# Designing a minibinder for a cupin's strands and loops

A lone tryptophan lies on a strand of this site, which also includes a tyrosine and loops rich in arginine and proline. The target is a bacterial cupin domain-containing protein, and the binder is a 72-residue helical minibinder.

Target sequence: MRFVHHPAATVTGPLQPKGQRPGADSGDPQISSVAFDAPDDVRVGVWQCEPGGWPVRNRPDTETCYILSGRATITDAATGDRYEVVAGDVIVQPKGWSGRWDVTETVRKVYSIGVPAADG

Starting binder: NASLSAAEKARFRERIRELAAQLEELKARGELGSPEGNAKAREVFEILERVEGASPELEEMLKEIMRKFIYQ

Modelled complex:
């Protein structure tokens, strides 16, 4: 795959509704998203989630994301530390990480997730 | 549990494959966020707890489900 460009309008524009965030245990966090074309060793896209909460257990891959808007509390399970996440923040959820998200204002983010490349 | 018998691994493998198929169907219908989808996501984590440290094969199968259906 060669160089790929996704203009700002695709980042700030409409997203596809995806239903409730899987595994939600608080509120009714509704997800919308779009996946961008990318090499097979990364997933890149835009994701939005309405208020609600869910646990994160043993992430299979590292996710880096930039927060475009909204507010969430992220709690680290190992330390109990709580992080208030707002627009302009960058966060990294490393492979193996456990914690939780509690969205209090609809969050939109751009994400990049490193994944195993397909064989072959 | 630190170990699993061959029979237990076979039962988990079969169930993990069923979960993947069921989650795929729910995703195709836009129903991953339904009560059924949430229950299946919880079962994925329950099985992970049972196989973690005991079967790299089963752990990797569950990680694929998590990548596809639970985390972006």
């Amino acid at each position: 795959m060669r160089f790929v460009h996704h203009p700002a309008a695709t980042v700030t524009g409409p997203l596809q509704p995806k239903g409730q965030r899987p595994g939600a245990d608080s509120g009714d966090p509704q997800i919308s998203s779009v996946a961008f074309d990318a090499p097979d060793d990364v997933r890149v896209g835009v994701w939005q989630c309405e208020p609600g909460g869910w646990p994160v257990r043993n992430r299979p891959d590292t996710e880096t994301c930039y927060i475009l808007s909204g507010r969430a509390t992220i709690t680290d399970a190992a330390t109990g530390d709580r992080y208030e996440v707002v627009a302009g923040d960058v966060i990294v959820q490393p492979k193996g990480w456990s914690g939780r998200w509690d969205v209090t204002e609809t969050v939109r983010k751009v994400y990049s997730i490193g994944v195993p490349a397909a064989d072959g | 549990n630190a170990s699993l018998s061959a029979a237990e691994k076979a039962r988990f493998r079969e169930r993990i494959r069923e979960l993947a198929a069921q989650l795929e169907e729910l995703k195709a219908r836009g129903e991953l966020g339904s009560p059924e989808g949430n229950a299946k996501a919880r079962e994925v984590f329950e099985i992970l707890e049972r196989v973690e440290g005991a079967s790299p094969e089963l752990e990797e199968m569950l990680k694929e489900i998590m990548r596809k259906f639970i985390y972006q």

All structures and outcomes here are computed rather than measured, with each change judged by a model's score for the predicted interface. Each design is built on and compared with the best so far, called the reference. Changed residues belong to the binder, and the residues they touch belong to the target.

## Helix 2 and the binder's tail

Q: Glu49 grazes target Arg57. Tyr71 packs on Arg21, Val56, Arg59 and Pro60 and hydrogen-bonds to Arg57's backbone. What do Glu49Ala and Tyr71Arg do?

A: The design is inferior by the score, with no reliable placement. A likely cause is trading an aromatic ring for a positive charge among target arginines.

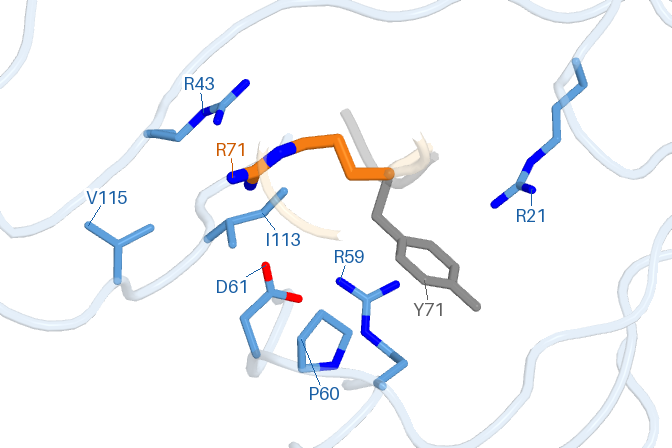
Tyr71Arg near target Arg21, Arg59 and Pro60, with the old side chain gray, the new one orange and target residues blue. In every panel, a dashed line is a polar contact in that particular model; some don't hold up in repeat predictions, and the text doesn't count them.

Q: Phe45 rests on target Arg57, Leu48 brushes Arg57 and Asn58, and Glu52 bonds to both. Arg67 salt-bridges Asp61, packs on Pro60 and Pro116, and bonds to Arg43 through its backbone. How do Phe45Thr, Leu48His, Glu52Tyr and Arg67Trp fare?

A: They bring a predicted loss and an uncertain pose. Removing the charged partners of Arg57 and Asp61 may be responsible.

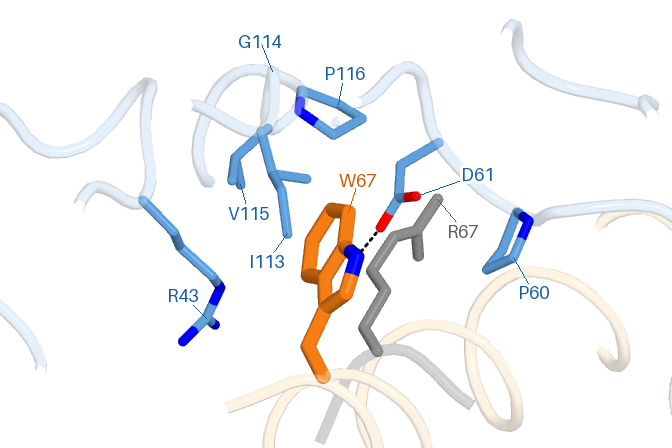
Arg67Trp near target Pro60, Asp61 and Pro116.

Q: Lys40 has no steady contact, Leu48 has only light ones, and Gln72 lies on target Trp47 and Tyr111. What follows from Lys40Leu, Leu48Thr and Gln72Val?

A: The score is essentially unchanged. Val72 also reaches Ile113, while Leu40 and Thr48 make no lasting contact. The added packing brings no evident net benefit.

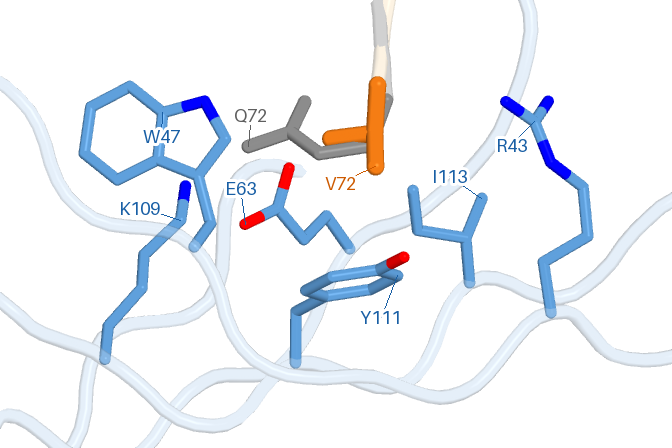
Gln72Val near target Trp47, Tyr111 and Ile113.

Q: What if Gln72Val, at that same patch, comes with Glu14Val, Arg42Lys and Glu49Asp? Glu14 and Arg42 have no steady contacts, and Glu49 grazes Arg57.

A: This design is superior by the score and becomes the reference. Asp49 salt-bridges Arg57, Val72 again adds Ile113, and Tyr71's backbone bonds to Arg43. Since Val72 also appears in the neutral design, the shorter acid's salt bridge is the more plausible cause, though it is not isolated.

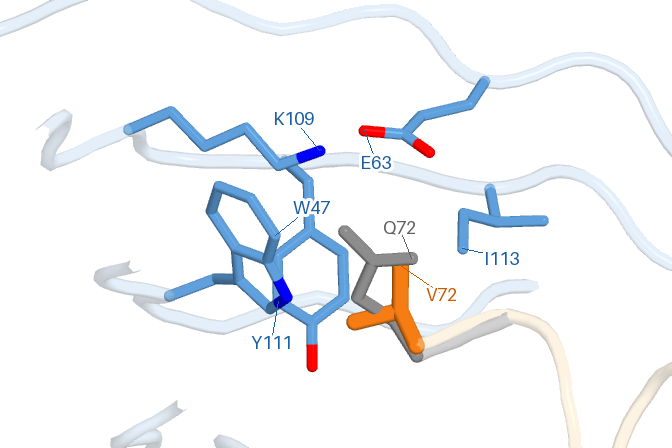
Gln72Val among target Trp47, Lys109, Tyr111 and Ile113.

Q: Asn38 bonds to target Gly23's backbone, Leu48 brushes Asn58, Tyr71 bonds to Arg43 and Arg57, and Val72 covers Trp47, Tyr111 and Ile113. What about Asn38Arg, Leu48Phe, Tyr71Phe and Val72Pro?

A: A large predicted loss follows, without a dependable pose. Phenylalanine lacks tyrosine's hydroxyl and proline lacks a backbone NH, so the tail may lose its hydrogen bonding.

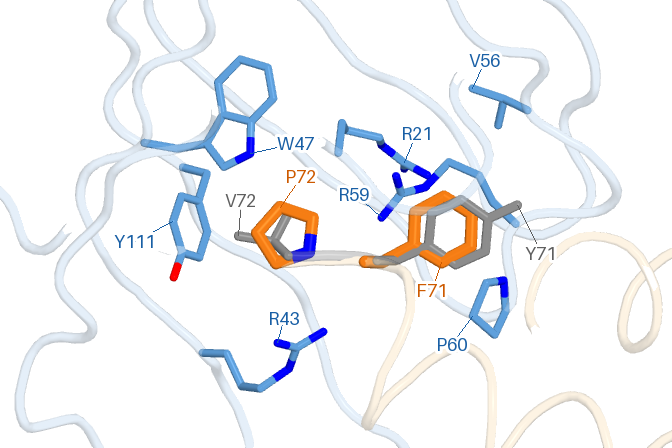
Tyr71Phe and Val72Pro near target Trp47, Val56, Pro60 and Tyr111.

## The target loop from Arg57 to Asp61

Q: Phe45 packs on target Arg57, while Leu48 and Glu52 now only skim Asn58. What comes of Phe45Ile, Leu48Thr and Glu52Gln?

A: The design is predicted to bind better, and all three changes are kept. Ile45 spans Pro55 and Arg57, Thr48 brushes Arg57 and Asn58, and Gln52 packs on Asn58. Binder Asn38 and Ala41 gain contacts from Pro22 to Ala24. Smaller side chains at 45 and 48 may let helix 2 settle closer.

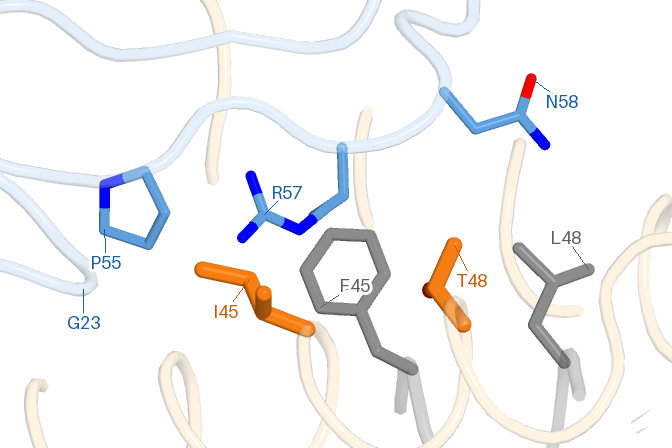
Phe45Ile and Leu48Thr near target Pro55, Arg57 and Asn58.

Q: On helix 3, Glu59 has no steady partner and Met66 packs on target Pro60. What do Glu59Asp and Met66Gly do?

A: They give a large predicted gain and form the new reference. Asp59 grazes Asn58 and Gly66 hardly meets Pro60. Binder Gln52 gains a hydrogen bond to Asn58, and Val72's backbone gains one to Lys109, although Ile70 and Tyr71 lose some packing. Removing methionine's bulk may let the binder reseat, but neither change is tested alone.

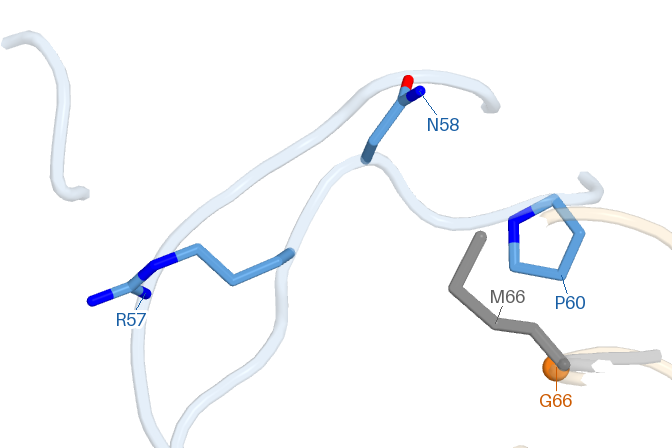
Met66Gly near target Arg57, Asn58 and Pro60.

Q: Asp59 grazes target Asn58. Lys63, Arg67 and Tyr71 all touch Pro60, with Arg67 paired to Asp61 and Tyr71 bonded to Arg57. How do Asp59Glu, Lys63Arg, Arg67His and Tyr71Gly compare?

A: The result is far inferior by the score, and the model cannot place it confidently. Histidine is short and mostly neutral, and glycine has no side chain, so both the salt bridge and the ring's packing are probably lost.

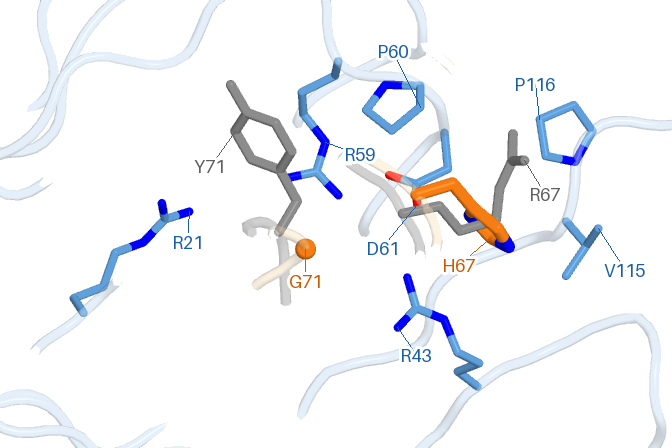
Arg67His and Tyr71Gly near target Arg59, Pro60 and Asp61.

## The target loop from Gln20 to Asp25, and the flanking contacts

Q: Gly33 pairs backbones with target Gln20, Asn38 bonds to Gln20, Gly23 and Ala24, and Ala41 touches Pro22. Val72 packs on Trp47 and Tyr111 and bonds to Lys109. What about Gly33Lys, Asn38Tyr, Ala41Leu and Val72Ile?

A: This design is predicted to bind much worse. Lys33 moves to Lys18, Tyr38 holds only Gln20, and Leu41 stays on Pro22. Ile72 adds Ile113 but loses the Lys109 bond. Contacts with Asp25, Pro55 and Asn58 also drop away, suggesting that the extra bulk shifts helix 2.

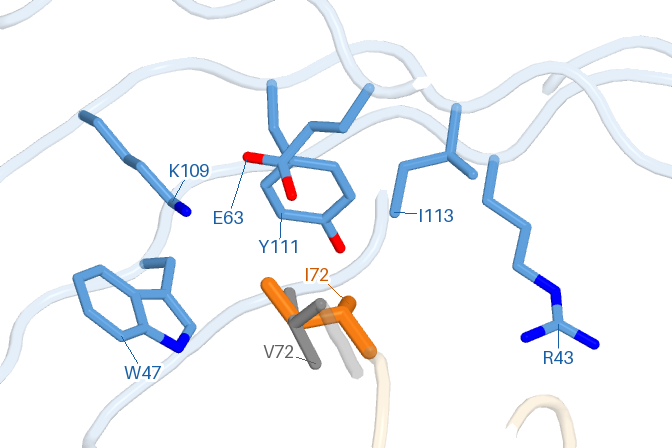
Val72Ile near target Trp47, Lys109, Tyr111 and Ile113.

Q: Lys42 now rests on target Gly23 and Asp25, Asp59 grazes Asn58, Lys63 packs on Pro60, and Gly66 skims it. What follows from Lys42His, Asp59Glu, Lys63Phe and Gly66Glu?

A: The predicted loss is large, and no trustworthy pose emerges. Phe63 and Glu66 could crowd Pro60, and His42 gives up a full positive charge near Asp25.

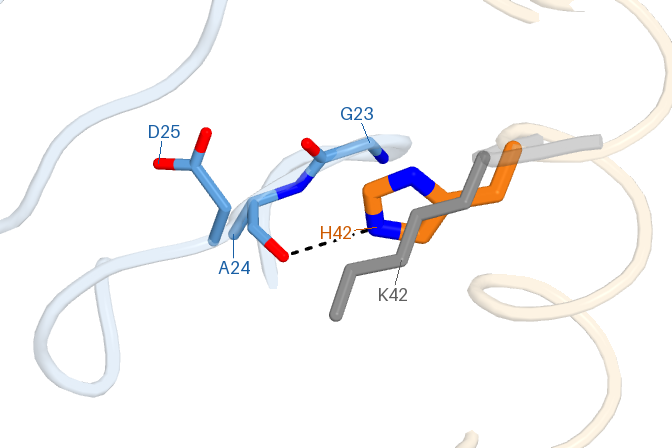
Lys42His near target Gly23, Ala24 and Asp25.

Q: Asn38 and Lys42 lie along the target's Gln20 loop, and Gly66 faces Pro60. What do Asn38Arg, Lys42Asn and Gly66Trp do?

A: Predicted binding is much worse, with the placement unresolved. Arginine may be too long for asparagine's close hydrogen bonds, and tryptophan too large beside Pro60.

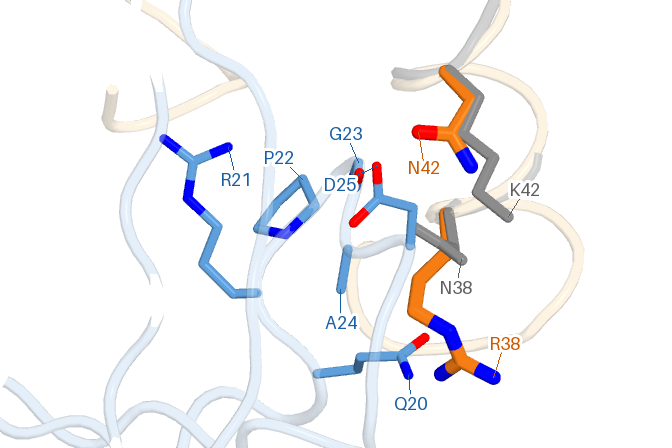
Asn38Arg and Lys42Asn, overlaid on the reference pose, along target Gln20 to Asp25.

Q: Asn38 hydrogen-bonds to target Gln20, Gly23 and Ala24, and Gln52 to Asn58. How do Asn38Val and Gln52Tyr fare?

A: They are far inferior by the score. Val38 still packs on Gln20 and Gly23, and Tyr52 on Asn58, but their hydrogen bonds vanish, as does Val72's to Lys109. Packing alone seems a poor substitute for these amides.

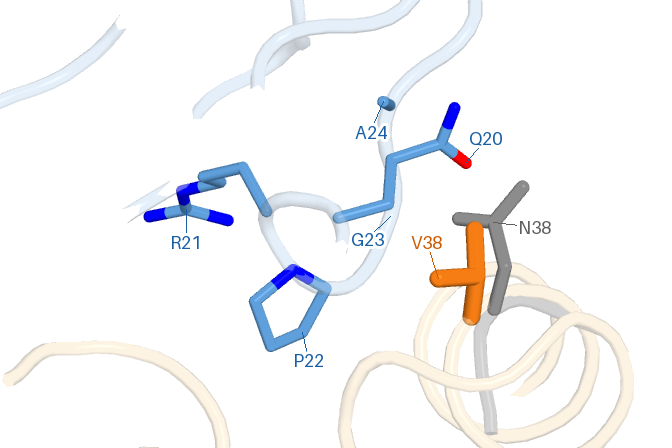
Asn38Val near target Gln20, Gly23 and Ala24.

Q: Ala41 touches target Pro22, Thr48 packs on Arg57, Gln52 bonds to Asn58, and Val72 sits on Trp47 and Tyr111. What comes of Ala41Thr, Thr48Val, Gln52Ser and Val72Met?

A: A large predicted loss results. Thr41 and Val48 keep their contacts, with Thr41 adding Gly23. Ser52 scarcely reaches Asn58, and Met72 only skims Arg43, Tyr111 and Ile113. Serine is probably too short, and flexible methionine may fit the aromatic patch poorly.

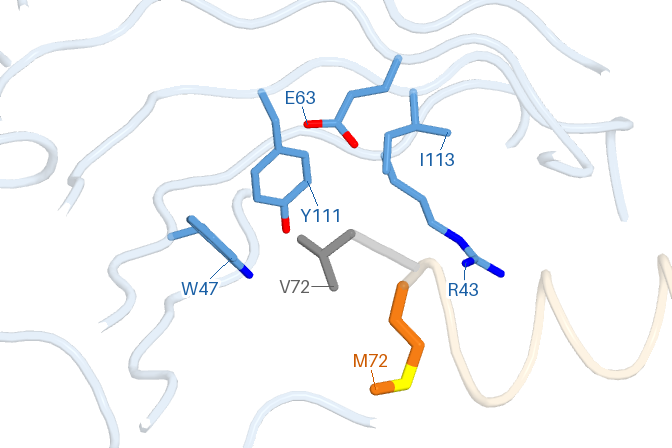
Val72Met near target Trp47, Tyr111 and Ile113.

## The binder's outer surface and C-terminal end

Q: Neither Ser3 nor Lys40 has a steady target contact. What do Ser3Pro and Lys40Leu do?

A: The design is about level with the reference. Neither new residue engages the target, which likely explains it. Val72's bond to Lys109 disappears, so that bond may matter little by itself.

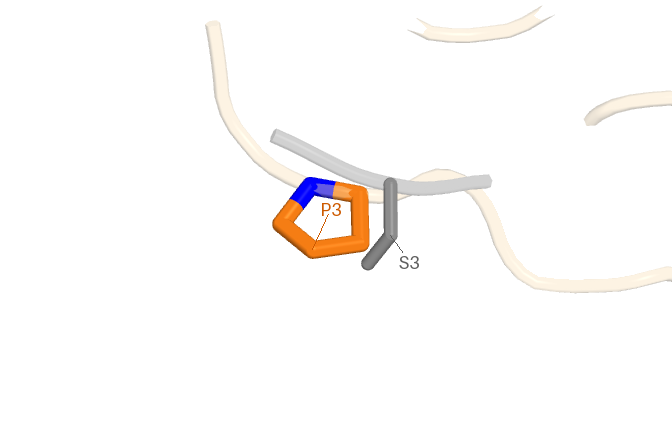
Ser3Pro, with no target residue close enough to draw.

Q: Lys42 touches target Gly23 and Asp25, Asp49 salt-bridges Arg57, Tyr71 packs on Val56 and Pro60, and Val72 on Trp47 and Tyr111. What about Lys42His, Asp49Met, Tyr71Asp and Val72Ile?

A: The design is predicted to bind far worse and has no settled pose. Methionine cannot form the salt bridge, and aspartate is a poor match for Val56 and Pro60; either could contribute.

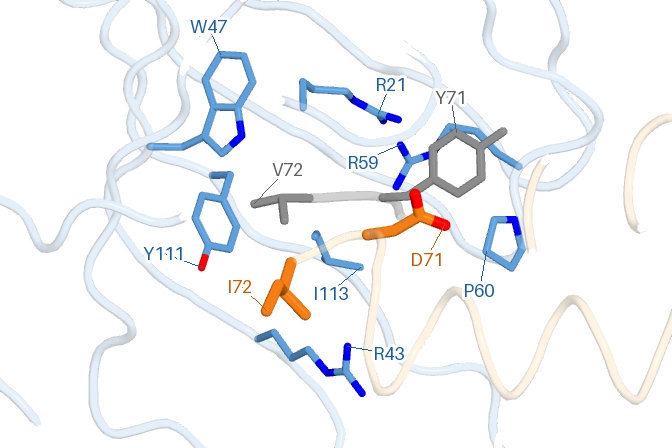
Val72Ile and Tyr71Asp near target Trp47, Pro60 and Tyr111.

Q: Lys42 lies on target Gly23 and Asp25, Arg67 spans Pro60, Asp61, Val115 and Pro116, Phe69 grazes Pro22, and Val72 covers Trp47 and Tyr111. How do Lys42His, Arg67Lys, Phe69Leu and Val72His compare?

A: They produce a large predicted loss and an unreliable pose. Lysine keeps the charge but lacks arginine's broad, flat end, which may matter here, though the other changes could equally be responsible.

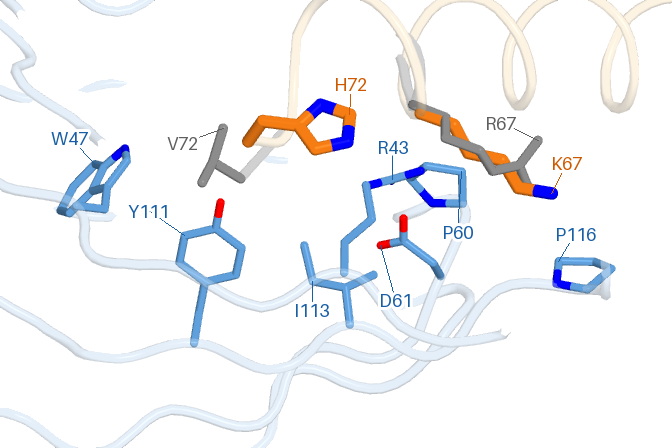
Arg67Lys and Val72His near target Trp47, Asp61, Tyr111 and Pro116.

Q: Gly53 has no steady contact, and Gly66 only skims target Pro60. What follows from Gly53Arg and Gly66Asn?

A: The pair is inferior by the score. Arg53 finds no partner. Asn66 packs on Pro60, but Ile45 leaves Pro55 and the bonds to Asn58 and Lys109 are lost. A side chain at 66 may hold the binder slightly away.

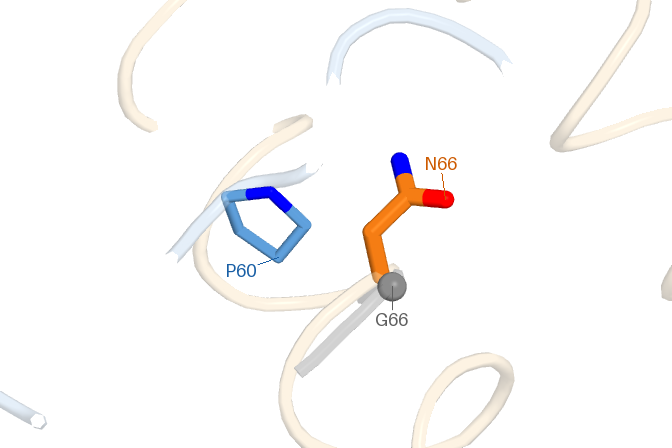
Gly66Asn beside target Pro60.

Q: Binder Ser55 and Lys68 make no lasting target contact. What do Ser55Asp and Lys68Arg do?

A: The score hardly moves. Tyr71's backbone regains its bond to Arg43, but both new side chains stay clear of the target, probably explaining the tolerance.

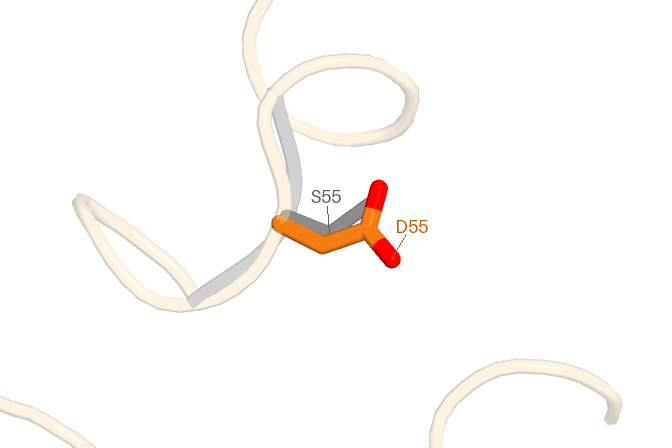
Ser55Asp, with no target residue in drawing range.

Q: Ala2 has no steady partner, Lys63 packs on target Pro60 near the like-charged Lys95, and Gly66 skims Pro60. What about Ala2Pro, Lys63Ala and Gly66Asn?

A: Predicted binding is worse. Ala63 removes the like-charge pairing but nearly loses Pro60. Asn66 again packs on Pro60 while Ile45 leaves Pro55, and Thr48 loses its packing on Arg57. The repeated pattern points toward crowding at 66, without isolating it.

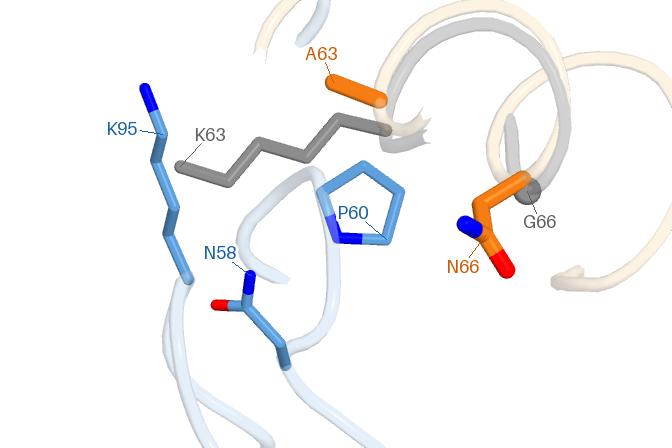
Lys63Ala and Gly66Asn near target Asn58, Pro60 and Lys95.

## The whole interface

The best design carries Glu14Val, Arg42Lys, Phe45Ile, Leu48Thr, Glu49Asp, Glu52Gln, Glu59Asp, Met66Gly and Gln72Val. It is far superior to the start by the score, with a confidently predicted interface.

Final binder: NASLSAAEKARFRVRIRELAAQLEELKARGELGSPEGNAKAKEVIEITDRVQGASPELDEMLKEIGRKFIYV

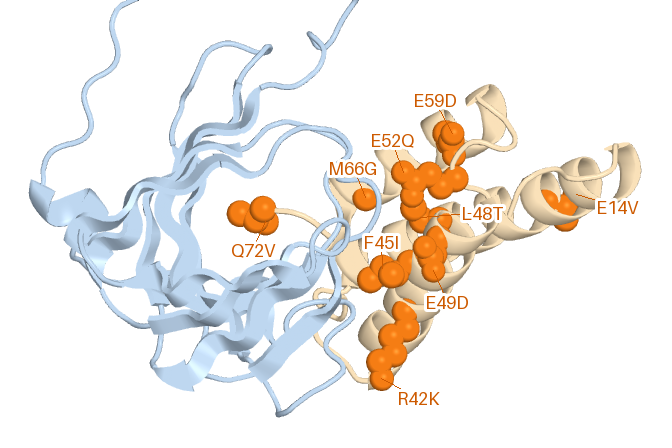
The final complex, with the target pale blue, the binder pale orange and side chains that differ from the start as orange spheres.

Because every design combines changes, preferences at single positions are inferences. Along the target's Gln20 loop, the predictions favor small residues at binder positions 33 and 41, a hydrogen-bonding asparagine at 38 and lysine at 42. Around target Arg57 and Asn58, they favor compact Ile45 and Thr48, the short acid Asp49 and the amide of Gln52.

Around target Pro60, they favor Lys63 for packing, Gly66 for room, Arg67 to pair with Asp61, and Tyr71 for both its ring and its hydroxyl. Valine at 72 suits target Trp47 and Tyr111.

The predictions argue against adding bulk at 66 or beside the Gln20 loop, replacing Arg67 or Tyr71, and trading the hydrogen bonds of Asn38 and Gln52 for packing alone.